# Nanobody substitutions against Providencia cytochrome b562

The target, soluble cytochrome b562 from Providencia: MQKKSLPFLFTMGLALCTPPMMAETLSRDMKTLSGTLRTVEQSTDPVQLKDALNVMRAAAQKAQGKTPRKLRGYPQQSPEMQQYRHTYDRLIQQIDEALIYVEQGQIDDAKKVVNNLKITRDLAHKTYR

The starting nanobody: EVQLVESGGGVVQPGRSLRLSCAASGFPVGYYSMHWVRQAPGKGLEWIGNIMSQGLTNYNPSLKSLVTISRDDSTNTLYLQMNSLRAEDTAIYYCARAKRATIGDLGLIDSWGKGTLVTVSS

Modelled complex:
């Protein structure tokens, strides 16, 4: 994330160098989800799994807060935007479920959730890319 | 708007079984960790159990043999089956949604139903 927070520097009249949130963007968040998903699919190390799942969670939250291009112009309370946010709620709940199992040392159970995470992420990517 | 409406409470004789329902609206029930919690008269909240988004269930160990939580995604409804009811099972039973997946951390509940009263009495 991103980001760049900010030189807030003299942004009086210099709001300039801060990129728009849309430009930074859902696509970047989805790439982060893909990269961390590959890590959690390949790893058996609880520390690596926990770290990757936390990065994945942050990316999912950022994606949830954005408007996909397909939904530009929809009201934020429209059924379509609500469905978008529910899709990311599902993904975030799955990430948190996997984190619970990693924290408990139940790596096989965590990996079962990761398999379902992939399905949810693939659907979100296909639907809102 | 998120709403949770419990039903199925009432007066029931000891030893009987009872099934509570929770109708959810405003969100897909299968996407969240969903919980049952009860409060006996004069007591604090007691977590009964949950069903996680993947369908796995967790239960309060003291109640595990007596309760079953299930979910019907097609009707967006959560269920609590209670068996071999006793007088100490008299309580208000609440359906609840957690903002994050959790096992028993009631601080993570972001939506509660109004509750349904179960009275176990002869």
């Amino acid at each position: 994330m991103q980001k760049k927070s900010l030189p807030f520097l003299f942004t009086m009249g210099l709001a300039l160098c801060t990129p728009p949130m849309m430009a930074e963007t859902l696509s970047r968040d989805m790439k982060t989800l893909s990269g961390t998903l590959r890590t959690v699919e390949q790893s058996t190390d609880p520390v690596q799994l926990k770290d990757a799942l936390n990065v994945m969670r942050a990316a999912a939250q950022k994606a949830q807060g954005k408007t996909p291009r397909k939904l530009r112009g929809y009201p934020q309370q429209s059924p379509e935007m609500q469905q978008y946010r529910h899709t990311y709620d599902r993904l975030i709940q799955q990430i948190d479920e996997a984190l619970i199992y990693v924290e408990q040392g139940q790596i096989d159970d965590a990996k079962k959730v990761v398999n379902n995470l992939k399905i949810t992420r693939d659907l979100a990517h296909k639907t809102y890319r | 708007e998120v709403q949770l409406v419990e039903s199925g409470g009432g007066v029931v004789q000891p030893g009987r079984s009872l099934r509570l329902s929770c109708a959810a609206s405003g969100f897909p029930v299968g996407y969240y960790s969903m919980h049952w919690v009860r409060q006996a008269p004069g007591k604090g909240l007691e977590w009964i159990g949950n069903i996680m988004s993947q369908g796995l269930t967790n239960y309060n160990p003291s109640l595990k043999s007596l309760v079953t939580i299930s979910r019907d995604d097609s009707t967006n409804t959560l269920y609590l089956q209670m068996n071999s009811l006793r007088a100490e099972d008299t309580a208000i039973y609440y359906c609840a949604r957690a903002k994050r997946a959790t096992i028993g951390d009631l601080g993570l509940i972001d939506s509660w139903g109004k509750g349904t009263l179960v009275t176990v009495s002869s």

The site lies on the target's helices. The binder's CDR1 loop starts out against target His86, Asp89, Arg90 and Gln93, CDR2 sits around target Glu97, and CDR3 reaches target Gln93 and Asp96. Numbering is sequential along each chain, not an antibody scheme.

All structures and binding effects here are computed predictions rather than measurements. Each variant is made from, and compared with, the best design so far, called the template.

## CDR2 around target Glu97

What is the expected effect of Leu56Gly on binding? It is expected to enhance binding. Binder Leu56 rests against target Tyr101, whereas glycine makes no lasting target contact. Losing a contact does not explain the gain, though glycine may let the loop adopt a more comfortable shape. Gly56 joins the template.

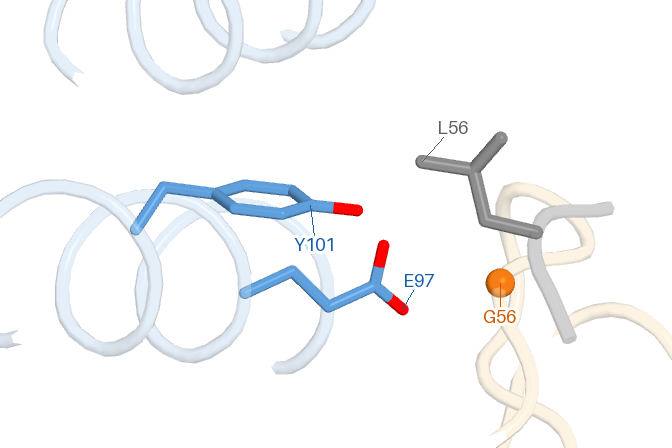
Leu56Gly beside target Glu97 and Tyr101, with the old side chain in gray, the new residue in orange and target residues in blue. The close-ups each come from a single predicted structure, whose polar contacts are dashed; the description keeps to bonds found in a majority of the models.

Is binding gained or reduced with Ser53Val? It is predicted to be greatly reduced. Binder Ser53 hydrogen-bonds to target Glu97 through both backbone and side chain, while the valine variant cannot be placed reliably on the target. Valine has no hydroxyl to offer a carboxylate, and its branching may crowd the loop. Ser53 stays.

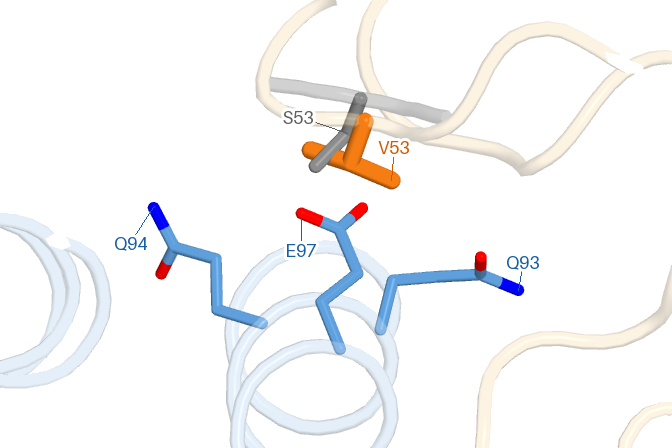
Ser53Val, laid onto the template's pose, with target Gln93, Gln94 and Glu97.

Does Gln54Ser weaken or strengthen the association? It strengthens the modelled association. Binder Gln54 lies against target Glu97, Val113 and Asn116 and hydrogen-bonds to Asn116. Serine gives these up, keeps the backbone bond to Glu97 and adds a side-chain bond to it, while binder Ser53 loses its own bonds to that glutamate. A shorter side chain may simply fit better here. Ser54 is carried forward.

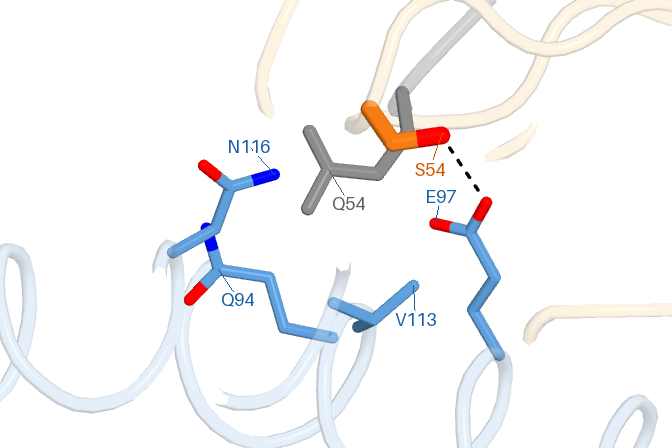
Gln54Ser with target Gln94, Glu97, Val113 and Asn116.

## CDR1 along target His86 to Gln93

Is the Tyr31Asp variant a better binder than the template? No, it is predicted to be far poorer. Binder Tyr31 lies against target His86 and Arg90. Aspartate still touches both, adding a hydrogen bond to His86 and a salt bridge with Arg90, so the contacts alone do not explain the loss. The ring's broad surface may be worth more than charged contacts that compete with water. Tyr31 stays.

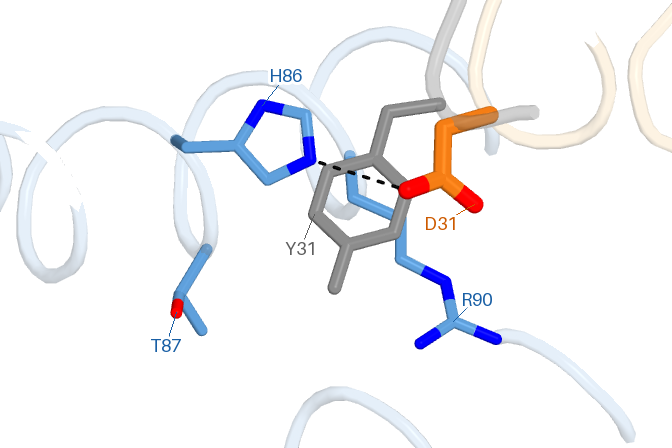
Tyr31Asp with target His86, Thr87 and Arg90.

How is Tyr31Val expected to affect binding? It is expected to diminish binding sharply. Valine keeps contact with target Arg90 but trades His86 for Asp89, and binder Tyr32 loses its hydrogen bond to target His86. Hydrophobic character apparently cannot replace the reach and flat face of the ring. The template is unchanged.

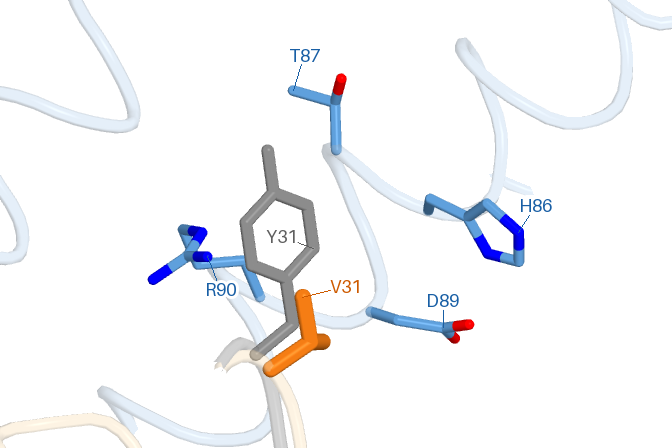
Tyr31Val with target His86, Thr87, Asp89 and Arg90.

## Across the CDR loops

Is binding gained or reduced with Tyr32Thr and Ile103Ala together? Predicted binding is much reduced. Binder Tyr32 hydrogen-bonds to target His86 and Asp89 and lies against Asp89 and Gln93, whereas threonine only grazes Gln93. The backbone bonds from binder Ser33 and Ala98 to Gln93 also disappear. Binder Ile103 merely brushes target Ile100 and Gln104, and alanine brushes Ile100 alone. The tyrosine has more to lose, but the pair does not separate the effects. Neither substitution is kept.

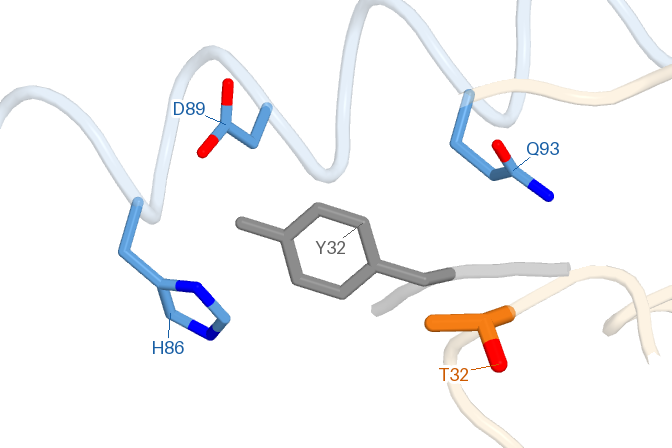
Tyr32Thr with target His86, Asp89 and Gln93.

Does combining Gly26Gln with Met52Asn weaken or strengthen the association? It greatly weakens the computed association. Binder position 26 keeps its backbone bond to target His86, and position 52 still sits against target Glu97, so the contacts offer no explanation. Losing glycine's flexibility or methionine's nonpolar surface could each matter. Both original residues stay.

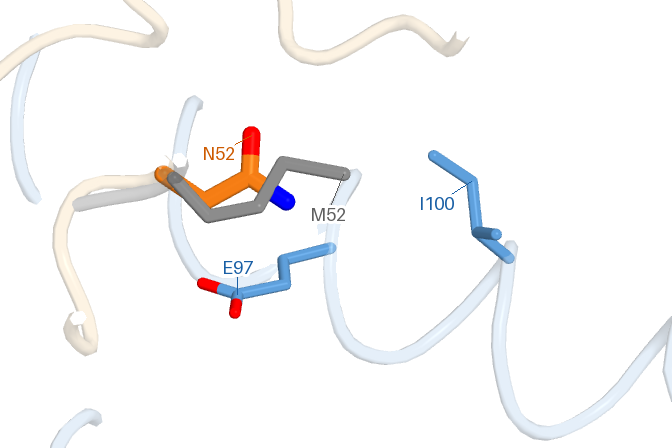
Met52Asn with target Glu97 and Ile100.

Does the Thr102Ile variant bind better than the template? No, it is predicted to bind far worse. Both side chains only skim target Ile100, leaving the loss unexplained at the interface. Threonine's hydroxyl may help shape CDR3 or suit a position exposed to water. Thr102 is retained.

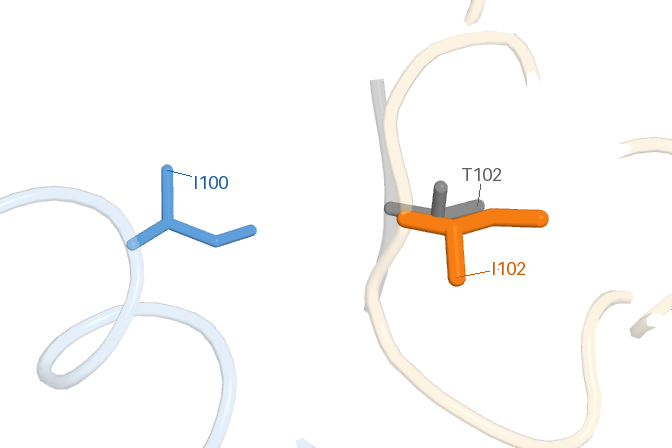
Thr102Ile with target Ile100.

## CDR1 around target His86

What effect is Tyr32Arg expected to have? It is expected to diminish binding severely. Arginine might seem a natural partner for target Asp89, but the variant has no dependable modelled position on the target. A flexible, charged chain probably cannot stand in for a ring that lies against target Asp89 and Gln93 while its hydroxyl bonds to His86 and Asp89. Tyr32 stays.

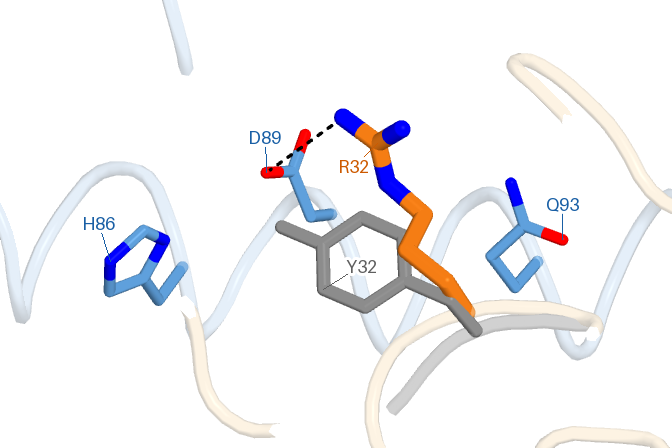
Tyr32Arg with target His86, Asp89 and Gln93.

Is binding gained or reduced with Gly26Ser plus Tyr31Ser? It is heavily reduced in the prediction. Binder position 26 loses its backbone bond to target His86. Ser31 only brushes target Arg90 and Gln93, where tyrosine covers His86 and Arg90, and binder Tyr32 no longer bonds to His86. This fits a need for the ring at 31, although either substitution could contribute. Neither is carried forward.

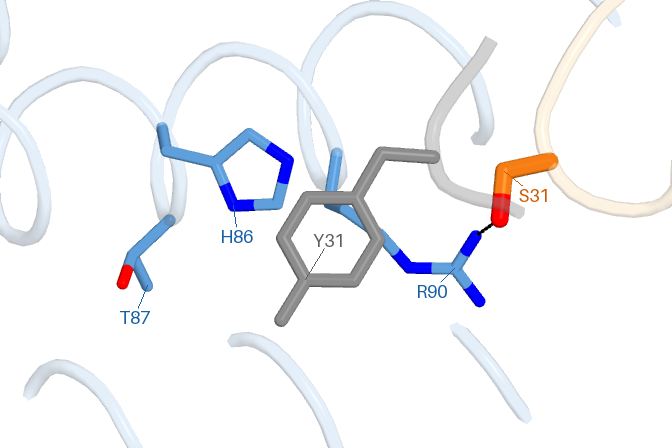
Tyr31Ser with target His86, Thr87 and Arg90.

Does Pro28Tyr weaken or strengthen the association? It weakens the predicted association. Binder Pro28 sits against target His86, while tyrosine makes only glancing contact with target Gln83. The bond from binder Tyr32 to His86 is lost as well, suggesting that compact, rigid proline helps seat the loop around the histidine. Pro28 stays.

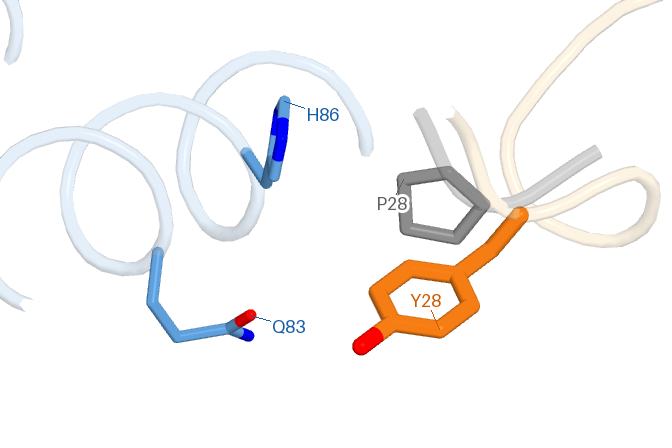
Pro28Tyr with target Gln83 and His86.

Is the Tyr32Asn variant a better binder than the template? No, it is modelled as a much poorer one. Asparagine makes neither of tyrosine's bonds to target His86 and Asp89 and scarcely reaches Gln93. Binder Pro28 and Tyr31 also come away from His86, and binder Ser33 loses its backbone bond to Gln93. New contacts in CDR2 and CDR3 do not make up for this. Tyr32, which appears to brace its neighbours, is retained.

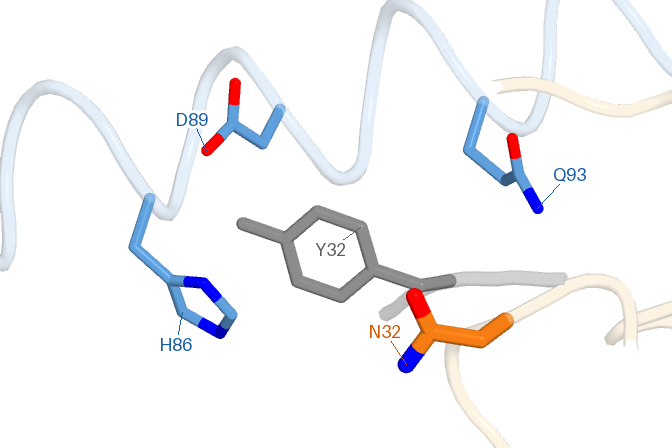
Tyr32Asn with target His86, Asp89 and Gln93.

## CDR2 toward target Tyr101

What is the expected effect of Met52Trp? It is expected to enhance binding. Binder Met52 rests on target Glu97, while tryptophan extends across Glu97, Ile100 and Tyr101. Binder Ser53 gains a hydrogen bond to target Gln94 and a backbone bond to Glu97, and binder Ala101 gains a backbone bond to target Gln93. The broad indole probably suits the nonpolar patch beside the glutamate. Trp52 enters the template.

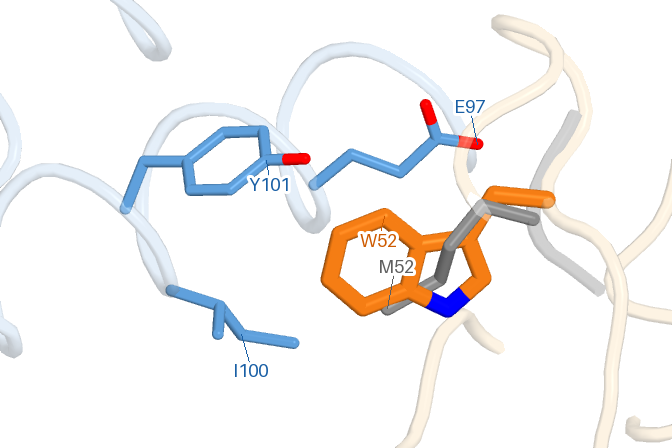
Met52Trp with target Glu97, Ile100 and Tyr101.

Is binding gained or reduced with Ser54Ala and Asn58His together? The prediction is a gain. Alanine gives up serine's side-chain bond to target Glu97, keeps the backbone bond and nestles against target Val113 and Asn116. Binder Asn58 has no stable target contact, whereas histidine hydrogen-bonds to target Tyr101. Either change could account for the gain, and both are carried forward.

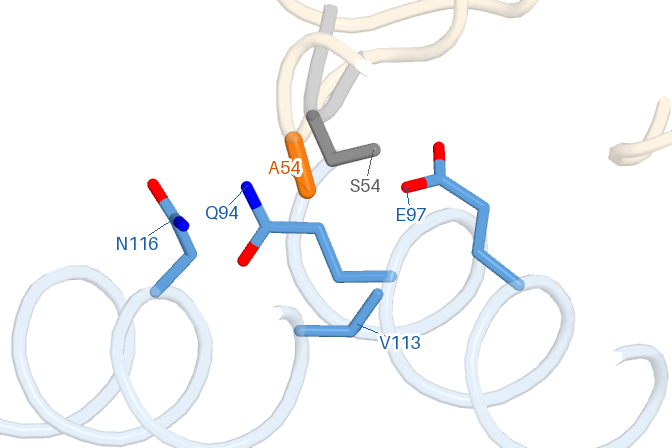
Ser54Ala with target Gln94, Glu97, Val113 and Asn116.

## The edge of CDR1

Does Phe27Trp weaken or strengthen the association? It does neither, with predicted binding about the same. Binder Phe27 hardly touches target His86, and the larger tryptophan settles against it, while binder Ser53 loses its packing against target Gln94. The added contact brings no clear net benefit, so Phe27 stays.

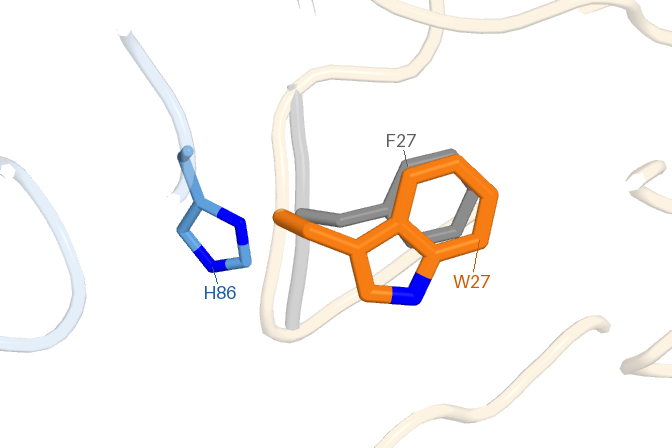
Phe27Trp with target His86.

## The whole interface

The best design carries Met52Trp, Gln54Ala (by way of serine), Leu56Gly and Asn58His, all in CDR2. It is predicted to bind far better than the starting nanobody, and its interface is modelled with confidence.

Its sequence: EVQLVESGGGVVQPGRSLRLSCAASGFPVGYYSMHWVRQAPGKGLEWIGNIWSAGGTHYNPSLKSLVTISRDDSTNTLYLQMNSLRAEDTAIYYCARAKRATIGDLGLIDSWGKGTLVTVSS

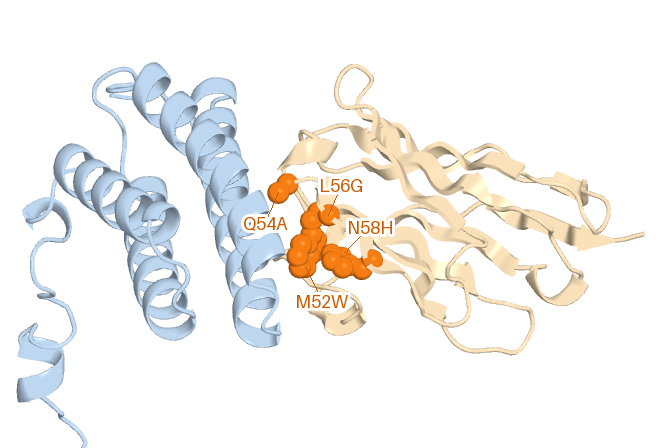
The final complex, with the target in pale blue, the binder in pale orange and side chains that differ from the start as orange spheres.

Against target His86, Asp89, Arg90 and Gln93, the predictions favor tyrosines at binder positions 31 and 32, supported by proline at 28. The smaller or charged replacements tried for those tyrosines fare badly, even when a salt bridge forms. In CDR3, the favored design keeps backbone bonds to target Gln93 and a salt bridge from binder Arg100 to target Asp96.

In CDR2, the predictions favor a large aromatic at 52 to cover target Glu97, Ile100 and Tyr101, followed by small residues: serine at 53, serine or alanine at 54, and glycine at 56. Histidine at 58 can reach target Tyr101, though it is assessed only alongside Ala54. The predictions argue against branched hydrophobic residues at binder positions 53 and 102, and suggest caution at Gly26, whose replacements appear only in unfavorable pairs.